The target, a glutaredoxin domain-containing protein, presents a site of mixed chemistry. Acidic side chains lie among aromatic and aliphatic ones on a surface built from helices, strands and loops, so a binder has to cover nonpolar patches while leaving the neighbouring charges either paired or in water.

Target sequence: MKAVVYSKDACPFCVKAINLLNEKNADIEIIKIGVDISKEDMVARIQEQAGVEVQTVPQIFLDEVYIGGFTDLDAYFDKEGALSIDLSDMTL

Starting design, an antibody Fv: VH: EVQLVQSGAEVKKPGASVKVSCKASGYTFTRYAIHWVRQAPGQGLEWIGGIYLKYDATLYRRKFQGRVTMTADTSTSTVYMELSSLRSEDTAVYYCARADYTYFDYWGQGTLVTVSS VL: DVQVTQSPSSLSASVGDRVTITCRSSQSNYYTYFGDRFSWYLHKPGKAPQLLIYEASNRASGVPDRFSGSGSGTDFTLTISSLQPEDFATYYCMQVGSISATFGQGTKVEIK

Predicted complex (target, then binder):
Amino acid sequence: MKAVVYSKDACPFCVKAINLLNEKNADIEIIKIGVDISKEDMVARIQEQAGVEVQTVPQIFLDEVYIGGFTDLDAYFDKEGALSIDLSDMTL
Amino acid sequence: EVQLVQSGAEVKKPGASVKVSCKASGYTFTRYAIHWVRQAPGQGLEWIGGIYLKYDATLYRRKFQGRVTMTADTSTSTVYMELSSLRSEDTAVYYCARADYTYFDYWGQGTLVTVSS
Amino acid sequence: DVQVTQSPSSLSASVGDRVTITCRSSQSNYYTYFGDRFSWYLHKPGKAPQLLIYEASNRASGVPDRFSGSGSGTDFTLTISSLQPEDFATYYCMQVGSISATFGQGTKVEIK
């Protein structure tokens, strides 16, 4: 299972997402905002690829399928219910 | 049997705070988020925010940021919503609701909060 | 910000009529493994809201089969195939976005 994770430094939910993917033995590619891509280009790319407007990190693809943020990833593996409102690191 | 039972009606003056409780039963309390939704007289439903017990996290609608605080007591399976700096337009029935991923499957009975001078 | 426009604002119908309520979202929120993040609720005066339809088209437990949801992407429809006296209520759609949940403004259904 190949994962692509849009991330940034000082992002607690980015860490949670990466830890969960490691627990599932995923091959993880990390794309860092401000290093590998701008925030604006991430938003545009995800809008083009998945048809959704995102405002946060992490953003996660599994095998080229858009999953969402950390809460969506957790729901994907454990279907026992969180509202899929993204809980990624809000402005600190 | 899933139940959400809310505290009773409140009457407050402008500038005060209110804290509404929502006691959950019939399911594993920490596995589901609890959200709050209100309805002002003659208005539609308005989402306020949610508390995600599984992740020890909260998310508030931007308009309430800084005025709302959601907490939980796992020993009593109770969620609390506190709204501060009350205004007359905060007069509403406040509902708690359990979220099953992207939808609210069980709702509390509602708590009328009246803010009047 | 996601905006959800619901129409009509109100309607009157007779028992047995087919009723159609629509919601349009300013953006799609479709997820491959979960479908559309869109749901419908019924709200009667003095009662808690009740889930009718989740993920655009799935009926919640105990909801009569006269209620159906359809649509995808940005356009969603609730249909009541044969209106019953107990169906007078206000109906709300809701879309979940990345950082918020947004209700439509509601449709009040009155029985003639």
């Amino acid at each position: 299972m190949k994962a692509v994770v849009y991330s940034k430094d000082a992002c607690p939910f980015c860490v949670k997402a990466i830890n969960l993917l490691n627990e599932k033995n995923a091959d993880i590619e990390i794309i860092k905002i401000g290093v590998d891509i701008s925030k604006e280009d991430m938003v545009a790319r995800i809008q083009e690829q998945a048809g959704v407007e995102v405002q946060t990190v992490p953003q996660i693809f599994l095998d080229e399928v858009y999953i969402g943020g950390f809460t969506d990833l957790d729901a994907y593996f454990d279907k026992e219910g969180a509202l899929s409102i993204d809980l990624s690191d809000m402005t600190l | 049997e899933v139940q959400l039972v809310q505290s009773g009606a409140e009457v407050k003056k402008p500038g005060a705070s209110v804290k509404v409780s929502c006691k959950a039963s019939g399911y594993t309390f920490t596995r589901y988020a609890i959200h709050w939704v209100r309805q002002a007289p003659g208005q539609g439903l308005e989402w306020i925010g949610g508390i995600y017990l599984k992740y020890d996290a909260t998310l508030y609608r931007r308009k309430f940021q800084g005025r709302v605080t959601m907490t939980a007591d796992t020993s009593t399976s109770t969620v609390y919503m506190e709204l501060s700096s009350l205004r007359s337009e905060d007069t509403a029935v406040y509902y708690c609701a359990r979220a099953d991923y992207t939808y609210f499957d069980y709702w509390g009975q509602g708590t009328l909060v009246t803010v009047s001078s | 910000d996601v905006q959800v426009t619901q129409s009509p604002s109100s309607l009157s119908a007779s028992v047995g009529d087919r009723v159609t309520i629509t919601c349009r979202s300013s953006q799609s929120n479709y997820y491959t493994y979960f479908g559309d993040r869109f749901s419908w609720y019924l709200h009667k005066p003095g009662k808690a809201p009740q889930l009718l339809i989740y993920e655009a088209s799935n009926r919640a437990s105990g909801v009569p089969d006269r209620f159906s949801g359809s649509g995808s992407g940005t356009d969603f429809t609730l249909t009541i195939s044969s209106l019953q006296p107990e169906d007078f209520a206000t109906y709300y759609c809701m879309q979940v976005g990345s950082i918020s949940a947004t209700f439509g403004q509601g449709t009040k259904v009155e029985i003639k």

H: and L: mark residues of the antibody's heavy and light chains, and target residues have no prefix. Numbering is sequential along each chain. All structures here are computer models, and the effects on binding are predicted by scoring them, not measured.

In the starting model, H:K54 forms salt bridges with the helical residues D74 and D78, while H:Y55 lies against F13, F70 and T71 and hydrogen-bonds to D74. H:Y101 and L:R37 both engage D72. The aromatic residues of CDR-L1 cover the strand from V65 to G68, along with A75 and Y76 in the helix.

## Step 1: L:Y31→F and L:S100→V

With L:Y31→F in CDR-L1 and L:S100→V in CDR-L3, the design is inferior to the start by the score. L:Y31 originally rests on Y66, I67 and G68, whereas L:S100 only grazes I85. Each mutation removes a hydroxyl, and valine adds a branched side chain. The variant cannot be placed reliably on the target, so its contacts are unknown and neither mutation can be singled out. Both are dropped.

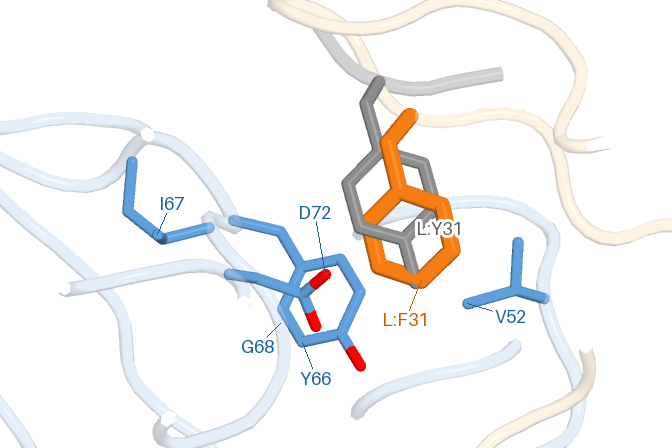
L:Y31→F, with the old side chain in gray, the new one in orange, and target residues V52, Y66, I67, G68 and D72 in blue. Each close-up shows one of several predicted models, with close polar atoms joined by dashes; only those that persist from model to model count as bonds in the text.

## Step 2: L:N29→F

The modelled interface improves with L:N29→F in CDR-L1. Asparagine hardly reaches V52, in a target loop, but phenylalanine packs against it. A nonpolar ring is a better partner for valine than a polar amide, and the gain probably comes from burying that hydrophobic surface. This variant becomes the best design so far.

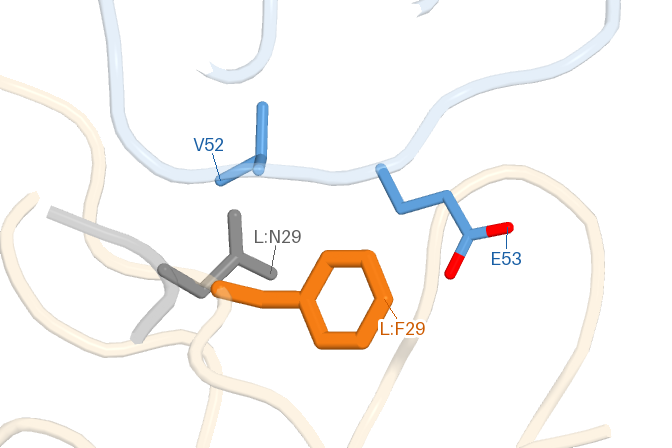
L:N29→F beside target residues V52 and E53.

## Step 3: L:Q27→R

L:Q27→R, also in CDR-L1, is predicted to be deleterious. Glutamine makes only glancing contact with E53, while arginine lies along it and forms a salt bridge. That looks favorable locally, but the binding pose also shifts. An exposed ion pair often gains little over hydration, and this one may not repay the rearrangement. L:Q27 stays.

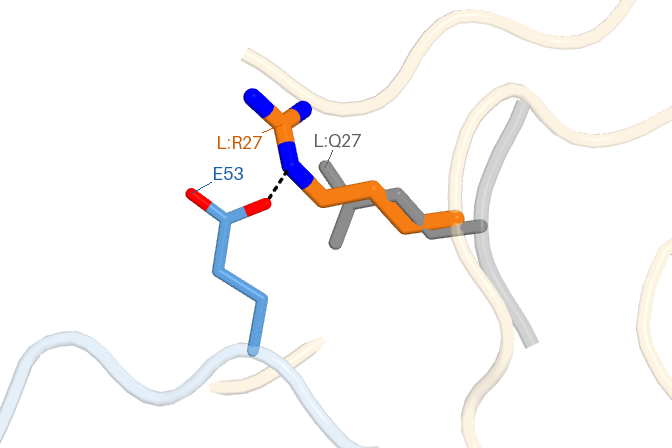
L:Q27→R beside target residue E53.

## Step 4: L:F34→M

The CDR-L1 mutation L:F34→M is predicted to be neutral. Phenylalanine contacts A75, Y76 and K79; methionine, in a shifted pose, retains A75 and Y76. A flexible hydrophobic chain apparently covers this part of the helix about as well as a ring. With no clear gain, the best design so far keeps L:F34.

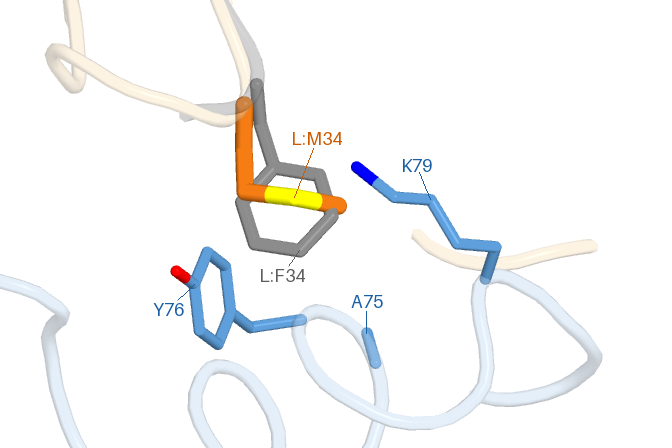
L:F34→M near target residues A75, Y76 and K79, with the old binder superimposed on the new pose.

## Step 5: L:I99→H

When CDR-L3 takes L:I99→H, the modelled interface deteriorates. In the best design so far, isoleucine just brushes T56, and histidine finds no lasting contact at all. So small a change in contacts does not really explain the result. Isoleucine is retained.

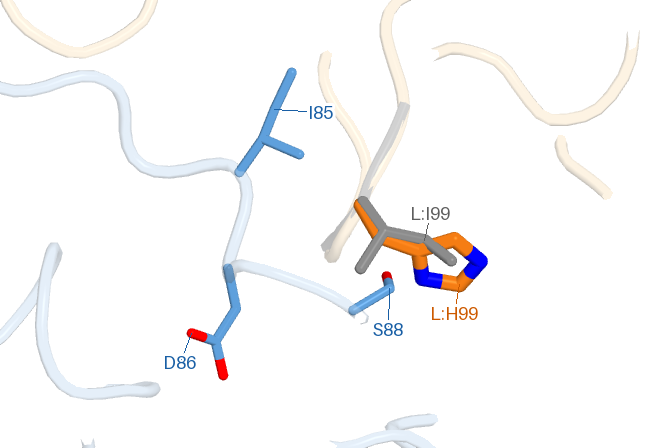
L:I99→H with target residues I85, D86 and S88, the old binder overlaid on the new pose.

## Step 6: L:S98→K

L:S98→K in CDR-L3 is predicted to be severely damaging. Serine sits at the fringe of E53 and V54, and the lysine variant yields no trustworthy model of the complex. A nearby glutamate is evidently not enough to make a positive charge welcome. The charged group may be hard to accommodate here, though there are no new contacts to check this against. The mutation is discarded.

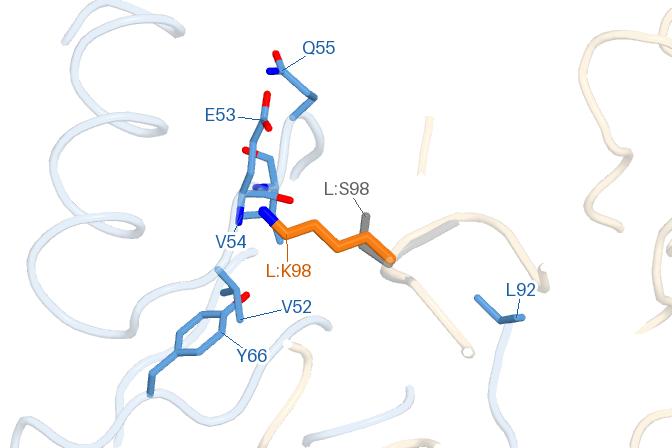
L:S98→K among target residues V52, E53, V54, Q55 and Y66, with the variant placed on the earlier design's pose.

## Step 7: H:R31→T

In CDR-H1, H:R31→T is predicted to be tolerated, leaving the score about level. Although the arginine pairs with D78 and E80 in the starting model, it has no persistent contact in the best design so far, and neither does threonine. There seems to be little to lose in this pose. H:R31 remains.

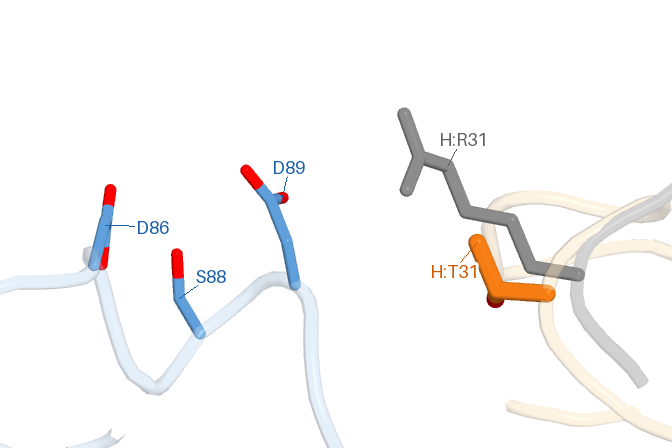
H:R31→T with target residues D86, S88 and D89.

## Step 8: L:G97→Y and L:A101→Y

Together, the CDR-L3 mutations L:G97→Y and L:A101→Y are predicted to be deleterious. Neither original residue holds a contact with the target. L:Y97 now leans on E53 and hydrogen-bonds to its backbone, while L:Y101 finds no partner.

The pose moves as well. H:Y52 gains contact with T71, H:Y55 gains a backbone hydrogen bond with K16 but leaves F13, and L:F29 replaces L:Y31 against Y66. Fitting large rings in place of such small residues may disturb existing packing by more than the new contacts are worth. Neither mutation is kept.

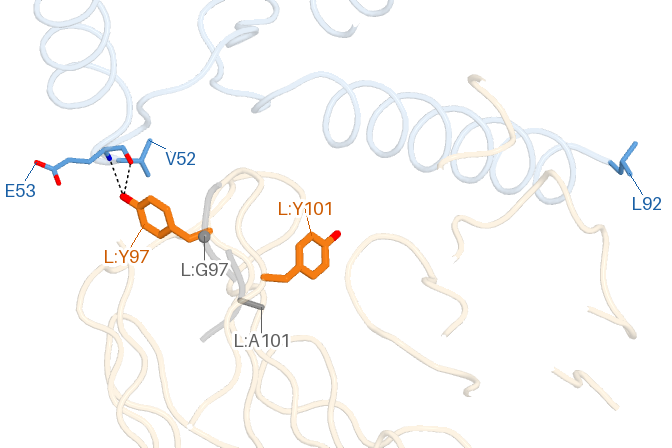
L:G97→Y and L:A101→Y with target residues V52, E53 and L92.

## Step 9: H:R31→K and L:R37→Q

By the score, a variant carrying H:R31→K and L:R37→Q is inferior to the best design so far. The heavy-chain position stays positive and has no stable contact before or after. In CDR-L1, however, glutamine gives up the salt bridge from L:R37 to D72 and puts nothing in its place. That loss is the likelier cause, although the mutations come together and the pose shifts. Both arginines stay.

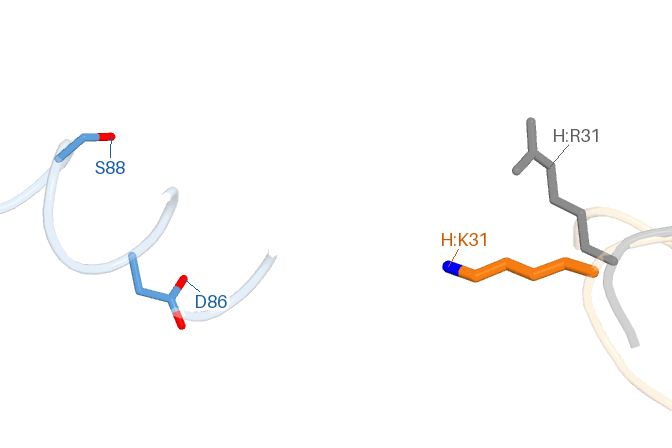
H:R31→K with target residues D86 and S88.

## Step 10: H:T102→S and L:Y31→K

Combining H:T102→S in CDR-H3 with L:Y31→K in CDR-L1 is predicted to be highly deleterious. H:T102 has no regular contact with the target, whereas L:Y31 covers Y66, I67 and G68. No dependable pose emerges for the variant. Replacing a broad ring with a flexible, charged chain plausibly spoils the packing on this strand, but a contribution from the heavy chain cannot be excluded. The pair is rejected.

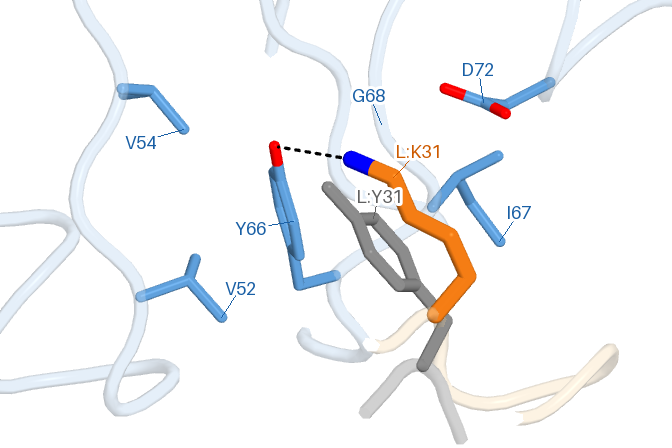
L:Y31→K among target residues V52, V54, Y66, I67, G68 and D72.

## Step 11: L:Y31→F and L:A101→G

The modelled interface deteriorates when L:Y31→F is paired with L:A101→G. Phenylalanine preserves the packing on Y66, I67 and G68 in a shifted pose, and neither L:A101 nor its replacement engages the target. The contacts therefore leave the result unexplained. The missing hydroxyl could matter, as could a more flexible CDR-L3. The best design so far is unchanged.

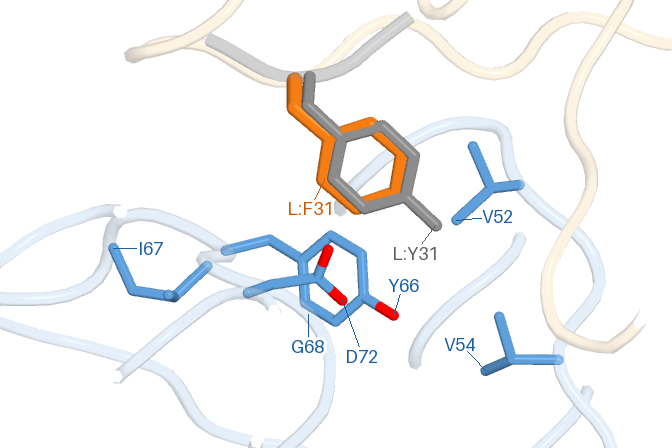
L:Y31→F among target residues V52, V54, Y66, I67, G68 and D72.

## Step 12: L:R37→Y

L:R37→Y is predicted to be damaging. Tyrosine still reaches D72, but with a hydrogen bond in place of the salt bridge, and L:Y31 loses its contact with I67. Taken with the glutamine in step 9, this suggests that a neutral polar group is a poor substitute for the positive charge facing D72. Arginine is retained.

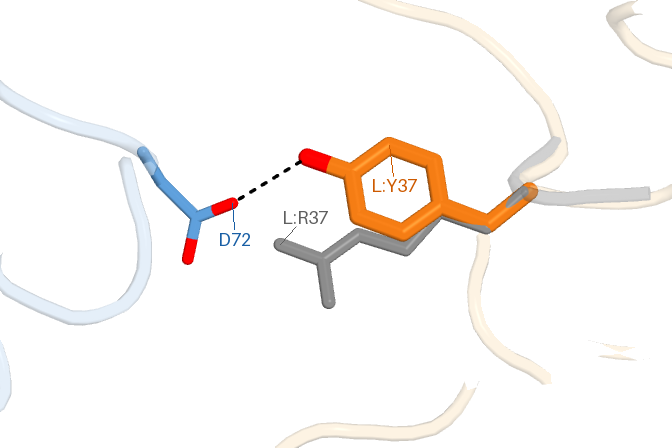
L:R37→Y beside target residue D72.

## Step 13: L:S98→Q

In CDR-L3, L:S98→Q is predicted to be advantageous. Where serine only skims E53 and V54, glutamine packs against V54 and hydrogen-bonds to Q59, Y66 and the backbone of Q55. The pose adjusts, and H:R31 regains its salt bridge with D78.

Glutamine seems to supply both reach and suitable chemistry, since its neutral amide can donate and accept hydrogen bonds. The lysine of step 6 is also long, but its charged tip can only donate and is more costly to bury. L:Q98 joins L:F29 in the best design so far.

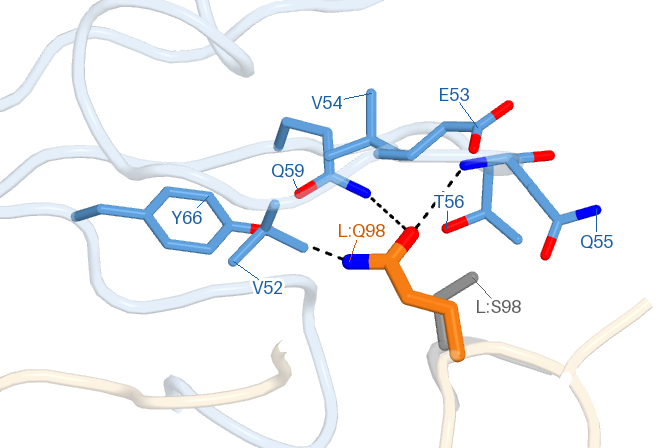
L:S98→Q with target residues including V54, Q55, Q59 and Y66.

## Step 14: H:Y52→S and L:T32→G

The variant with H:Y52→S in CDR-H2 and L:T32→G in CDR-L1 is superior by the score. H:Y52 has no consistent contact going into this step, and serine only lightly touches L87. In the light chain, threonine's packing on V65 gives way to a backbone-to-backbone hydrogen bond between L:G32 and Y66, and L:Y33 also bonds to Y66 through the backbone. As the pose shifts, H:A57 leaves F13 and L:Y31 leaves I67.

Glycine may let CDR-L1 adopt a shape that pairs with the target strand, though neither mutation is tested alone. Both are carried forward.

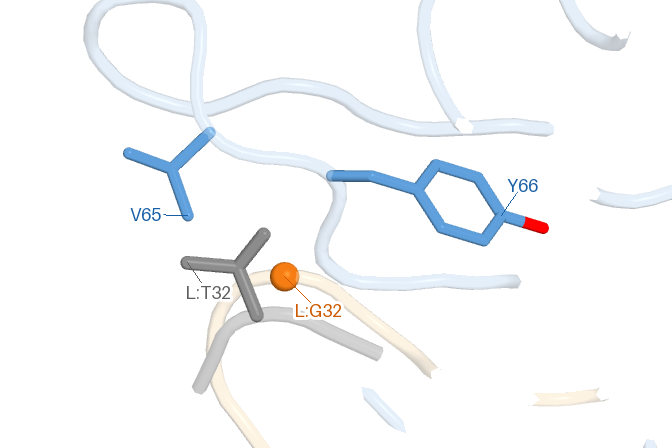
L:T32→G beside target residues V65 and Y66, with the old binder superimposed on the new pose.

## Step 15: L:G35→R

With L:G35→R in CDR-L1, the modelled interface deteriorates sharply. Neither glycine nor arginine makes a sustained target contact, so the effect appears indirect. L:Y33 loses its backbone hydrogen bond with Y66, and L:Y31 trades contact with D72 for I67. New packing of H:Y55 and H:Y101 on L83 does not compensate. Glycine may permit a loop conformation that arginine disfavors, and L:G35 is kept.

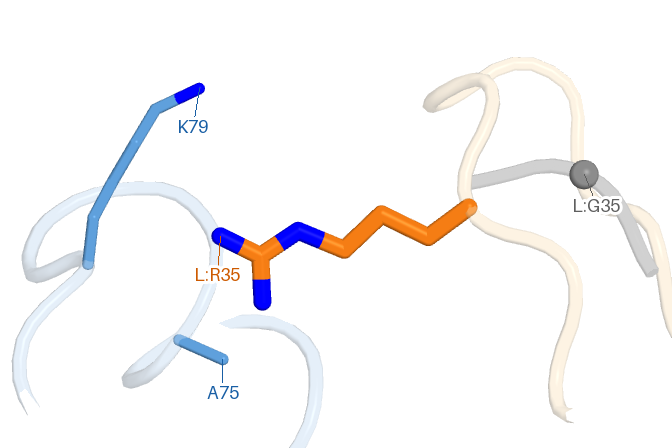
L:G35→R with target residues A75 and K79.

## The resulting design

The best design overall comes from step 14 and carries H:Y52→S, L:N29→F, L:T32→G and L:S98→Q. It is far superior to the start by the score, and its interface is predicted with confidence.

Final sequence: VH: EVQLVQSGAEVKKPGASVKVSCKASGYTFTRYAIHWVRQAPGQGLEWIGGISLKYDATLYRRKFQGRVTMTADTSTSTVYMELSSLRSEDTAVYYCARADYTYFDYWGQGTLVTVSS VL: DVQVTQSPSSLSASVGDRVTITCRSSQSFYYGYFGDRFSWYLHKPGKAPQLLIYEASNRASGVPDRFSGSGSGTDFTLTISSLQPEDFATYYCMQVGQISATFGQGTKVEIK

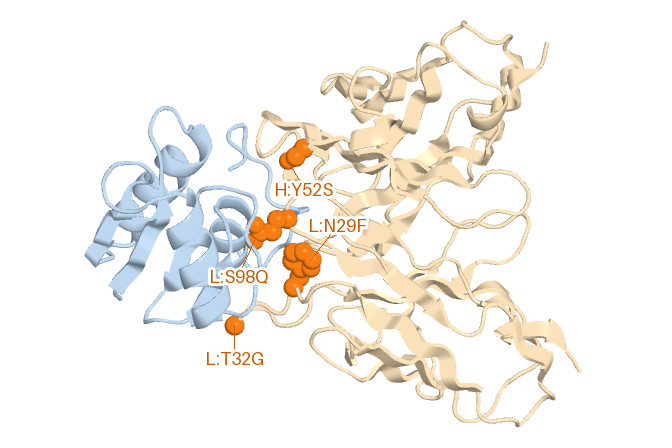
The whole final complex, with the target in pale blue, the binder in pale orange and the side chains that differ from the start as orange spheres.

## What this target wants from a binder

Along the acidic helix, the predictions favor positive charges with definite partners: L:R37 against D72, and H:K54 against D74 and D78. H:Y55 and H:Y101 add ring packing and hydrogen bonds, although they and H:K54 are never varied. H:R31 appears less critical, and methionine can stand in for L:F34 over A75 and Y76.

Around V52 and the Y66 strand, the models favor a hydrophobic ring at L:F29, tyrosine at L:Y31, and a CDR-L1 backbone that can pair with Y66, probably helped by L:G32 and L:G35. The polar groups of Q55, Q59 and Y66 suit the long, neutral amide of L:Q98, with isoleucine preferred to histidine next door at L:I99.

The predictions argue against adding positive charge merely because the target is acidic, as L:Q27→R, L:S98→K and L:G35→R illustrate. They also disfavor removing the charge opposite D72 and putting bulky residues in place of the light-chain loop glycines tested here.